# Side-chain swaps in a minibinder against a TIGR02647 family protein

Target, a TIGR02647 family protein from Pseudomonadota (possibly a single domain of it): MSLTTEEVDDINLLAQFNLGNTLEGLKVHQREASPNIIAAAERLHQRGLITMDDGGYLTSLGLEAAEQAQRLLTILRA

Starting minibinder, 84 residues: SNEAREKMIELIRRLMEIAEKEGSDPIVKEYIERMMELARKSPRELRKAFQELITEMAENGISISKELKEILVELEKEIRRALQ

The site comprises target helix residues Thr22, Leu23, Ser60, Leu63, Glu64 and Glu67, along with loop residues Leu19, Gly20, Asn21, Thr51, Tyr57, Leu58 and Thr59. The binder approaches it with helices 3 and 4. Below, residues belong to the binder unless marked as the target's.

All structures and binding effects described here come from computation, not experiment. Each candidate is built on the current lead, initially the starting design, and compared with it.

## Gln51His and Arg80Phe

The bottom line on Gln51His with Arg80Phe is much poorer predicted binding. In the current lead, Gln51 of helix 3 hydrogen-bonds to target Thr22 and the target Leu58 backbone. Arg80 of helix 4 bonds to the target Leu19 backbone and forms a salt bridge with target Glu67. Rigid rings may be unable to reproduce these polar links, though the candidate yields no reliable complex in which to check.

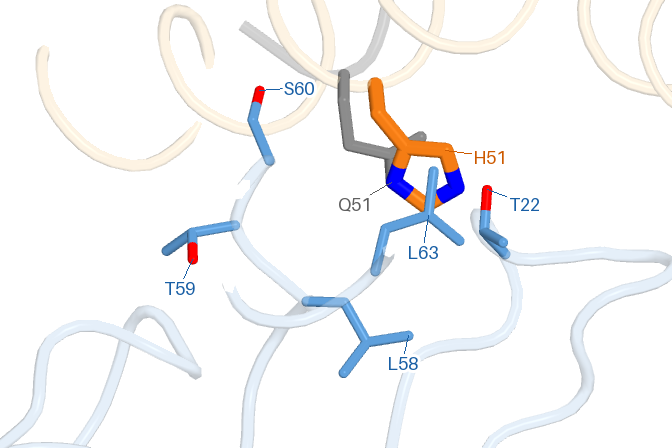
Gln51His beside target Thr22, Leu58, Ser60 and Leu63, with the old side chain gray, the new one orange and target residues blue, as in all close-ups. Each close-up shows one of several predicted models, with close polar atoms joined by dashes; the description keeps to bonds found in a majority of the models.

## Gln51Tyr and Lys69Ser

The predicted affinity with Gln51Tyr and Lys69Ser shows a steep decline from the current lead. Besides its hydrogen bonds, Gln51 fits against target Thr22, Ser60 and Leu63, whereas Lys69 of helix 4 only grazes target Leu23. No dependable binding mode emerges. Crowding by tyrosine is a plausible cause, but the serine may contribute.

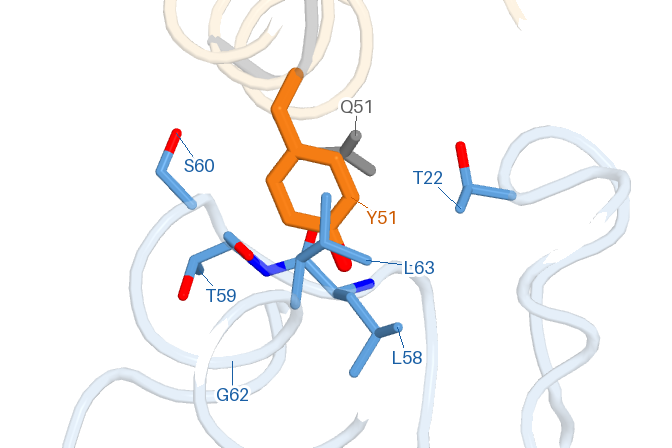
Gln51Tyr, overlaid on the earlier design's pose, near target Thr22, Leu58, Ser60 and Leu63.

## Arg47Tyr and Leu72Phe

Relative to the current lead, Arg47Tyr with Leu72Phe is predicted to strongly disfavor complex formation. Arg47 of helix 3 lies against target Leu63 and pairs with target Glu67, a charge interaction tyrosine cannot supply. Phenylalanine adds bulk on helix 4, where Leu72 just reaches target Leu23. The candidate's placement is too uncertain to show which matters more.

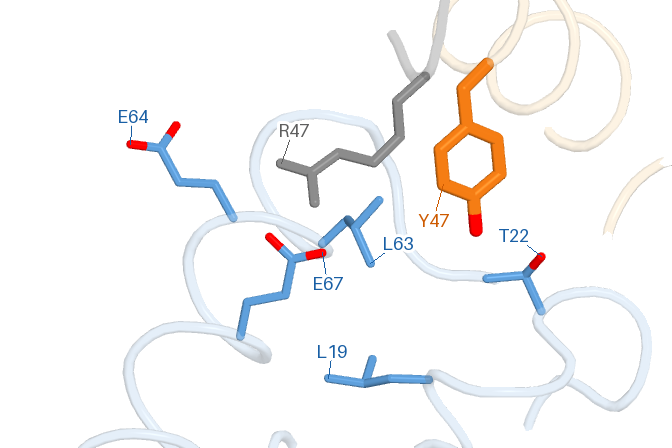
Arg47Tyr with target Leu19, Leu63, Glu64 and Glu67.

## Glu76Gln and Arg80Leu

On the matter of Glu76Gln and Arg80Leu, predicted binding improves. Gln76 on helix 4 keeps the glutamate's hydrogen bonds to the side chain and backbone of target Thr22 and adds contact with target Asn21. Leu80 gives up the arginine's links to target Leu19 and Glu67 and rests against target Gly20. Elsewhere, Arg47 settles against target Glu67 and Ile54 against target Thr22.

Burying neutral groups against this uncharged stretch may cost less than burying charges, although neither swap is tested alone. Both carry forward into the current lead.

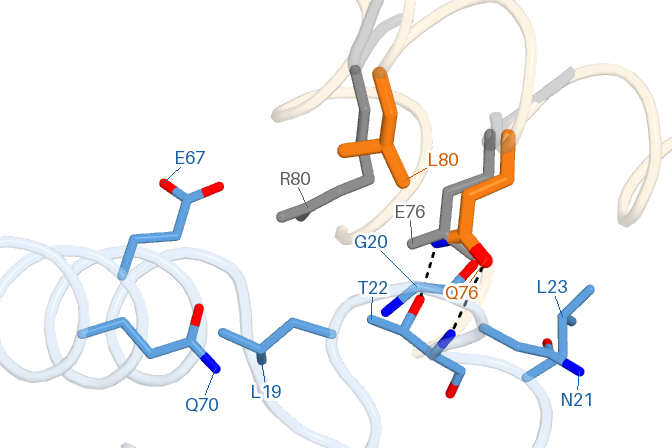
Glu76Gln and Arg80Leu with target Leu19, Gly20, Asn21, Thr22 and Glu67.

## Ile54Leu and Leu72Lys

Ile54Leu with Leu72Lys is likely, by prediction, to be highly detrimental to binding. Ile54 of helix 3 nestles among target Thr22, Leu23 and Tyr57. Leucine has the same volume but branches differently, while Lys72 would bring a charge near target Leu23. Either could disturb this largely nonpolar patch, and no trustworthy complex is obtained.

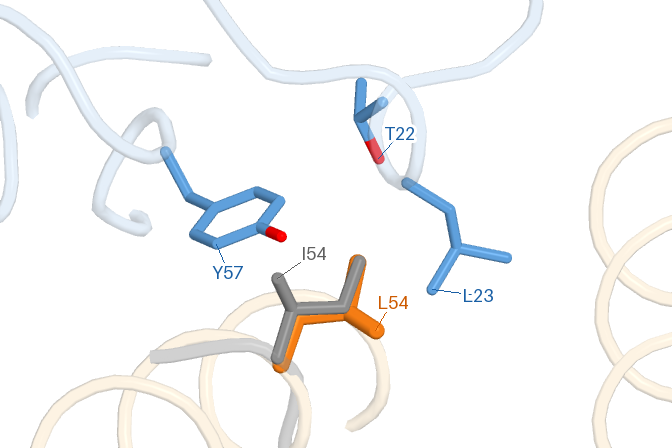
Ile54Leu, superposed on the earlier design's pose, with target Thr22, Leu23 and Tyr57.

## Lys48Gln and Gln76Ser

For Lys48Gln with Gln76Ser, the bottom line is far weaker predicted binding. Gln48 on helix 3 retains the backbone hydrogen bond to target Ser60 and adds bonds to target Ser60 and Glu64. Ser76 bonds to the backbone of target Gly20 and Thr22, but loses glutamine's snug fit against target Asn21 and Thr22 and its bond to that threonine's side chain.

Phe50 and Leu72 also gain contact with target Leu23, and Lys77 forms a backbone-to-backbone bond with target Gly20. These additions apparently fail to offset the shorter side chain at 76, the lost charge at 48, or both.

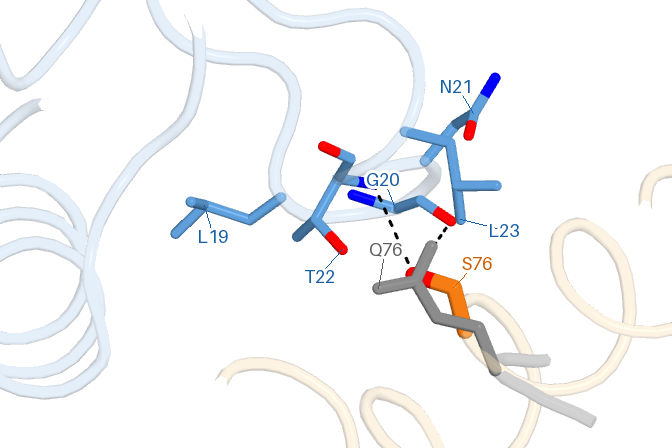
Gln76Ser with target Gly20, Asn21 and Thr22.

## Arg47Lys and Lys48Arg

With Arg47Lys and Lys48Arg, computed affinity improves over the current lead. Lys47 preserves the salt bridge to target Glu67, while shedding the arginine's close fit against target Leu63 and Glu67 and a hydrogen bond to the target Leu19 backbone. Arg48 keeps the backbone bond to target Ser60 and gains a salt bridge with target Glu64. Phe50 and Leu72 now meet target Leu23.

Each of the two target glutamates thus has a positive partner, which may explain the gain. The pair joins the current lead.

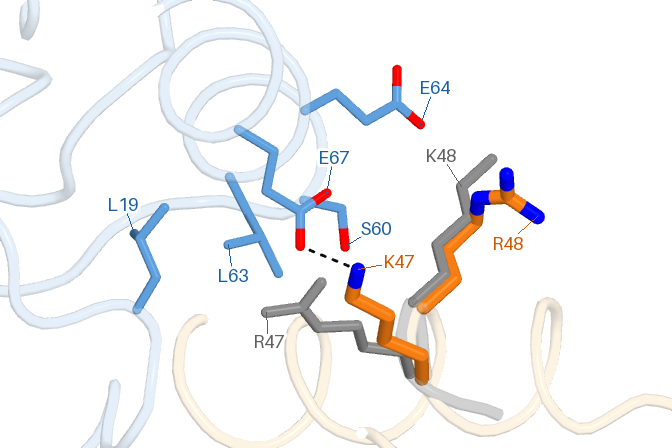
Arg47Lys and Lys48Arg with target Ser60, Leu63, Glu64 and Glu67.

## Gln51Trp and Ile54Gln

Compared with the current lead, Gln51Trp with Ile54Gln seems to sharply disfavor the modelled complex. A large indole replaces the amide linking target Thr22 and Leu58, and a polar side chain replaces the hydrocarbon against target Leu23 and Tyr57. The binder finds no convincing position, perhaps because both shape and polarity are mismatched.

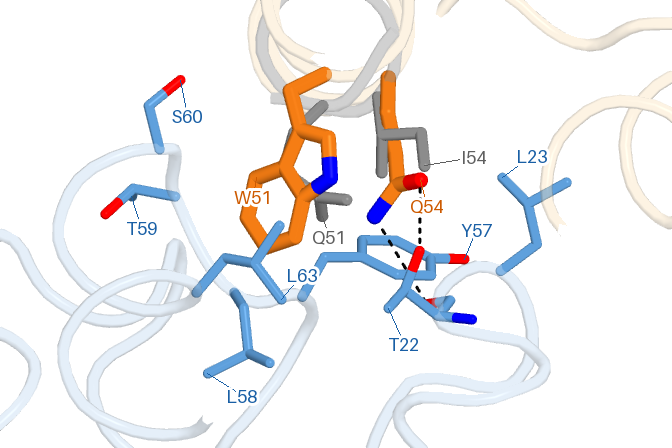
Gln51Trp and Ile54Gln with target Thr22, Leu23, Tyr57, Leu58 and Leu63.

## Val73Ala and Gln76Ile

As for Val73Ala with Gln76Ile, predicted binding suffers badly. Val73 on helix 4 touches target Asn21, which alanine is less able to reach. Isoleucine has no polar group to replace the bonds from Gln76 to target Thr22. These losses are reasonable suspects, but the modelled arrangement is too doubtful to confirm them.

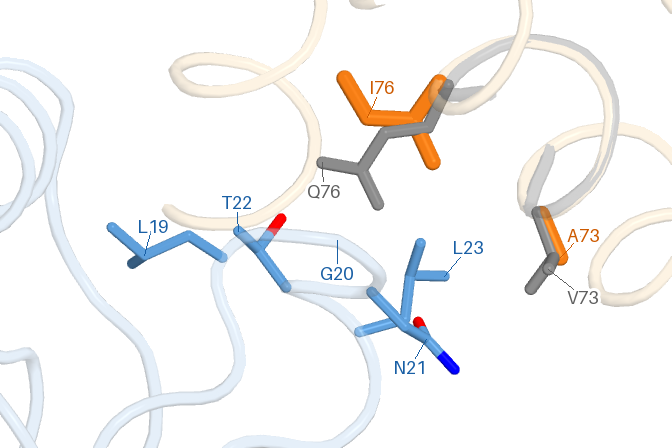
Gln76Ile and Val73Ala, placed on the earlier design's pose, with target Gly20, Asn21 and Thr22.

## Lys47Gly and Leu72Tyr

Lys47Gly with Leu72Tyr is expected to be very harmful to binding. Glycine removes the salt bridge to target Glu67 and tends to destabilize helices. Tyrosine puts a larger, partly polar ring where Leu72 meets target Leu23. With no credible docked structure, the two effects cannot be separated.

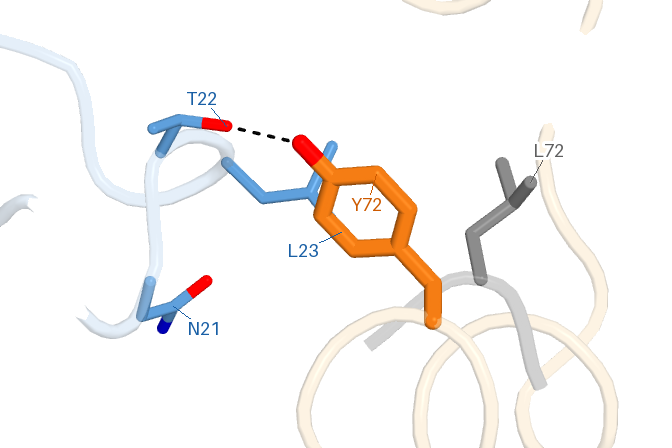
Leu72Tyr with target Asn21, Thr22 and Leu23.

## Val73Leu and Gln76Arg

The net result of Val73Leu and Gln76Arg is much poorer computed binding. Both lengthen side chains that already reach target Asn21, and arginine replaces the amide bonded to target Thr22 with a charged group that only donates hydrogen bonds. The complex is not reliably predicted, possibly because helix 4 can no longer sit close.

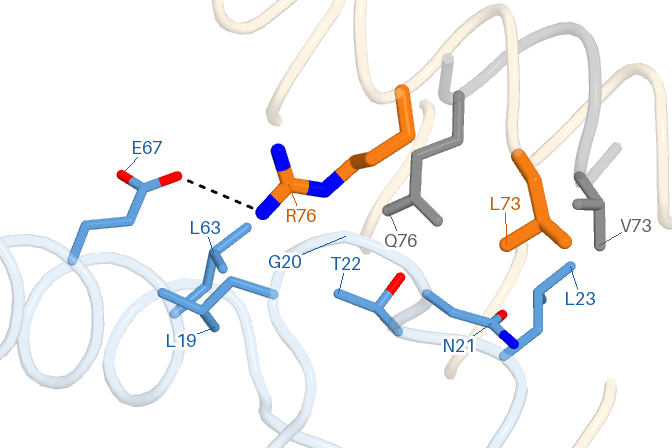
Gln76Arg and Val73Leu with target Leu19, Gly20, Asn21 and Thr22.

## Ile54Val and Leu72Arg

Modelled affinity with Ile54Val and Leu72Arg falls far below that of the current lead, and the binding mode is unresolved. Valine keeps isoleucine's branching but offers one carbon less to target Thr22, Leu23 and Tyr57. Arginine, like the earlier lysine, introduces charge beside target Leu23. Together they may leave that leucine poorly covered.

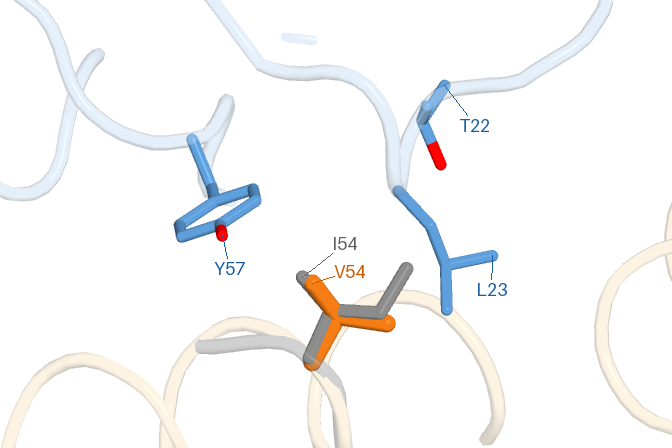
Ile54Val, laid over the earlier design's pose, with target Thr22, Leu23 and Tyr57.

## Gln51Tyr and Leu80Met

Against the current lead, Gln51Tyr with Leu80Met appears in the prediction to heavily disfavor association. Methionine is a fairly mild replacement for the leucine touching target Gly20. Tyrosine again leaves the binder without a well-defined placement, now with a different partner swap. This strengthens the inference that a ring cannot replace glutamine between target Thr22 and Leu58.

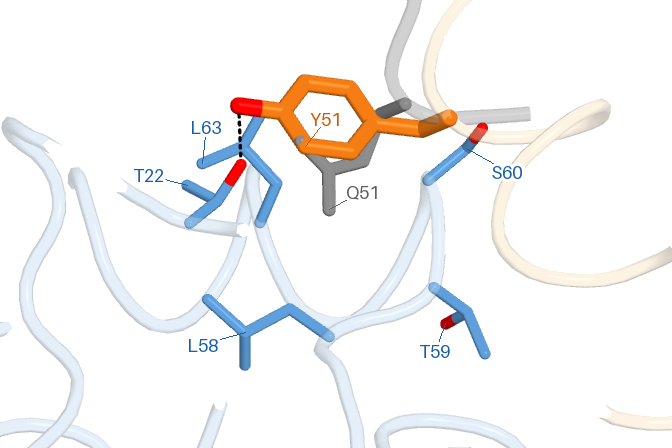
Gln51Tyr with target Thr22, Leu58, Thr59, Ser60 and Leu63.

## Arg48Ala and Val73Ala

In the case of Arg48Ala and Val73Ala, predicted binding suffers. Ala48 loses the salt bridge to target Glu64 and the backbone bond to target Ser60, which it merely brushes. Ala73 only skims target Asn21 and Leu23, and Phe50 and Leu72 lose their hold on that leucine.

The interface seems to loosen. Since a complex persists with Ala73 here, Ile76 probably contributes to the larger loss in the earlier pairing.

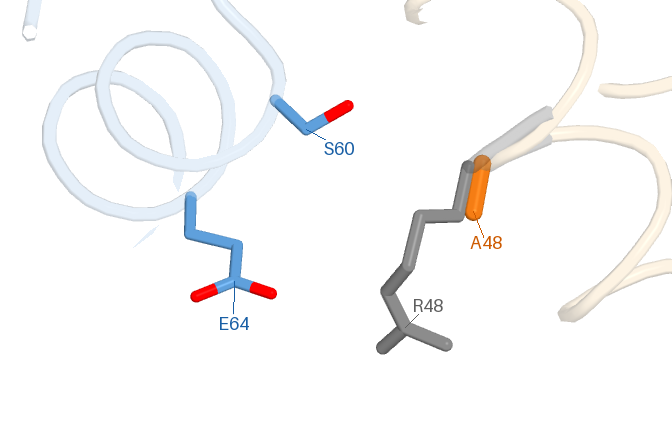
Arg48Ala with target Ser60 and Glu64.

## Leu72Val and Val73Tyr

Leu72Val with Val73Tyr is predicted to be severely detrimental relative to the current lead. Valine shortens the reach toward target Leu23, while tyrosine greatly enlarges the side chain facing target Asn21. A gap beside a bulge could unseat helix 4, though the structure is too uncertain to demonstrate this.

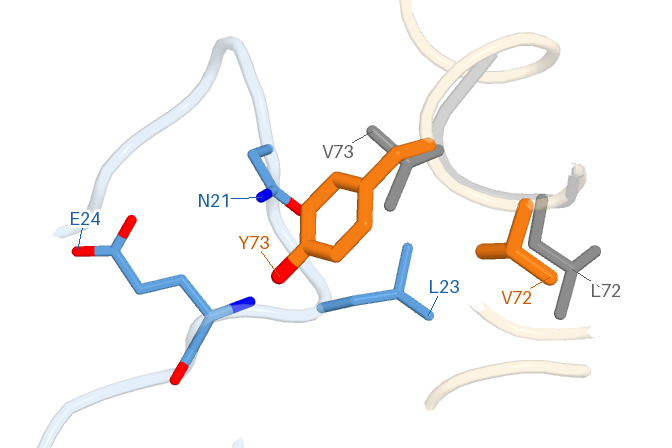
Val73Tyr and Leu72Val, mapped onto the earlier design's pose, with target Asn21, Leu23 and Glu24.

## Glu52Leu and Lys69Gln

Glu52Leu with Lys69Gln comes down to far poorer predicted binding, with no settled orientation on the target. Glu52 of helix 3 has only glancing contact with target Ser60, and Lys69 by now lies against target Leu23. Leucine cannot hydrogen-bond through its side chain and glutamine removes a positive charge, but such modest contacts do not readily explain so large a loss.

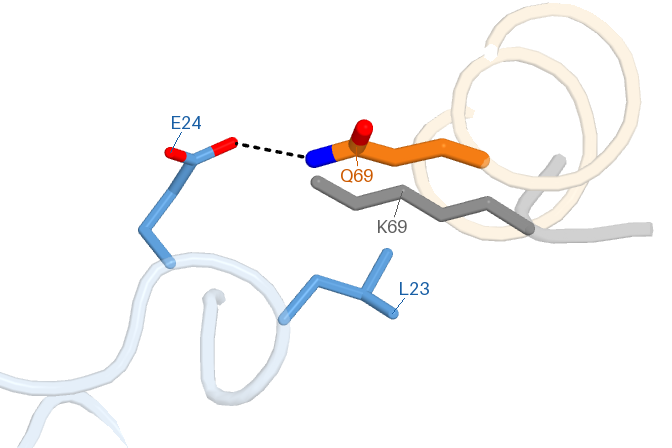
Lys69Gln with target Leu23 and Glu24.

## Glu20Lys and Gln76Glu

Predicted affinity with Glu20Lys and Gln76Glu drops steeply from the current lead. Position 20, on helix 1, makes no lasting target contact with either residue. Glu76 reproduces the glutamine's contacts with target Asn21 and Thr22.

Elsewhere, Gln51 loses its bond to target Thr22, Arg48 its backbone bond to target Ser60, and Phe50 its contact with target Leu23. Arg48 gains a salt bridge to target Glu67, and Thr55 engages target Leu58 and Thr59. The restored charge at 76 may drive this rearrangement, but an indirect effect of Lys20 cannot be excluded.

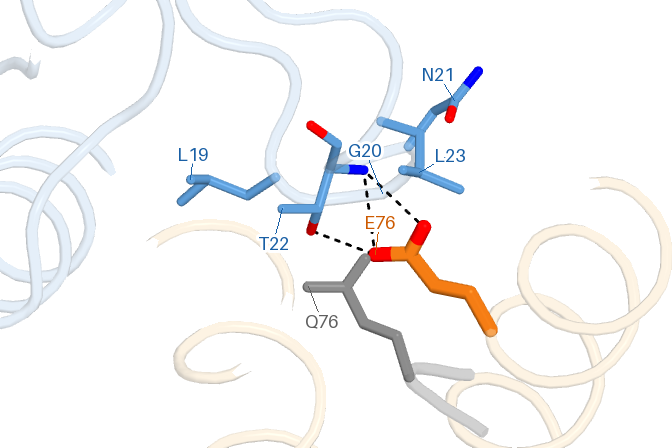
Gln76Glu with target Gly20, Asn21, Thr22 and Leu23.

## Glu52Asp and Thr55Ala

Relative to the current lead, Glu52Asp with Thr55Ala seems to favor formation of the modelled complex. Asp52 hydrogen-bonds to target Ser60, which the longer glutamate only brushed. Ala55 sits against target Thr59, replacing the threonine's faint contacts with target Thr51, Leu58, Thr59 and Ser60. Lys47 gains contact with target Leu63 and Glu59 with target Thr51, while Arg48 loses its backbone bond to target Ser60.

The shorter side chains may let helix 3 seat better, though their separate contributions are unknown. Both swaps are kept.

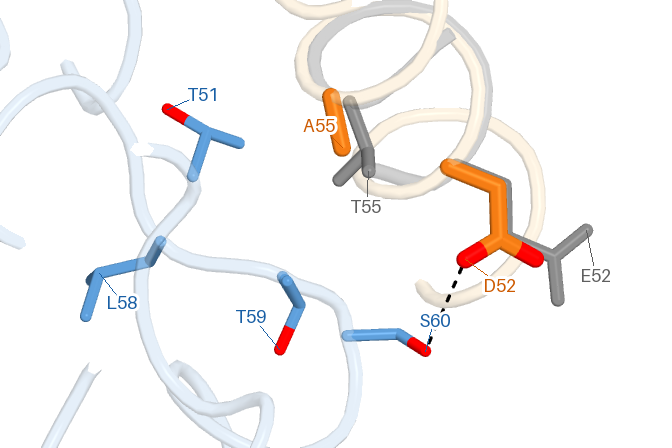
Thr55Ala and Glu52Asp with target Thr51, Leu58, Thr59 and Ser60.

## The final design

The best design overall carries Arg47Lys, Lys48Arg, Glu52Asp, Thr55Ala, Glu76Gln and Arg80Leu. It is predicted to bind far better than the starting design, and its interface is modelled with confidence.

Final sequence: SNEAREKMIELIRRLMEIAEKEGSDPIVKEYIERMMELARKSPRELKRAFQDLIAEMAENGISISKELKEILVELQKEILRALQ

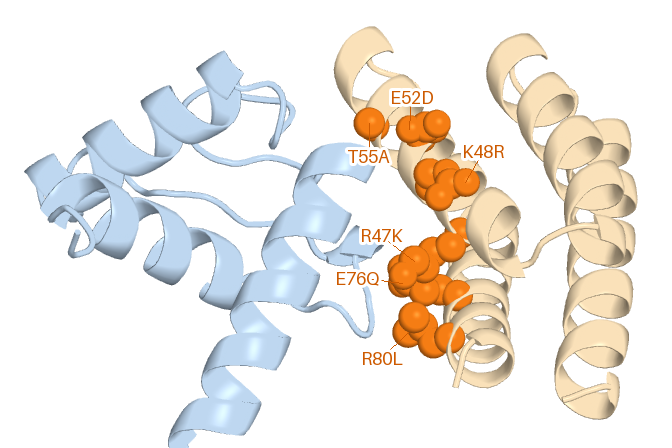
The whole final complex, with the target pale blue, the binder pale orange and side chains that differ from the start as orange spheres.

## What the target wants from a binder

The predictions favor two neutral amides around target Thr22: Gln51, which also bonds to the target Leu58 backbone, and Gln76. Beside them, they favor a nonpolar cover for target Leu23 from Phe50, Ile54, Leu72 and the stem of Lys69, with Val73 against target Asn21.

Along helix 3, the preferred pattern is a positive residue at 47 facing target Glu67, a short hydrogen-bond acceptor at 52 for target Ser60, and alanines at 55 and 58 against target Thr59, Thr51 and Tyr57. Arg48 and Leu80 arrive in favorable pairs, but neither is among the final model's main contacts, so their roles are less certain.

The predictions argue against rings at 51, charged, short or nonpolar replacements at 76, loss of positive charge at 47 or 48, and changes in size, shape or polarity at 54, 72 and 73. Because all swaps come in pairs, these preferences are inferences, firmest where a position fares similarly with several different partner swaps.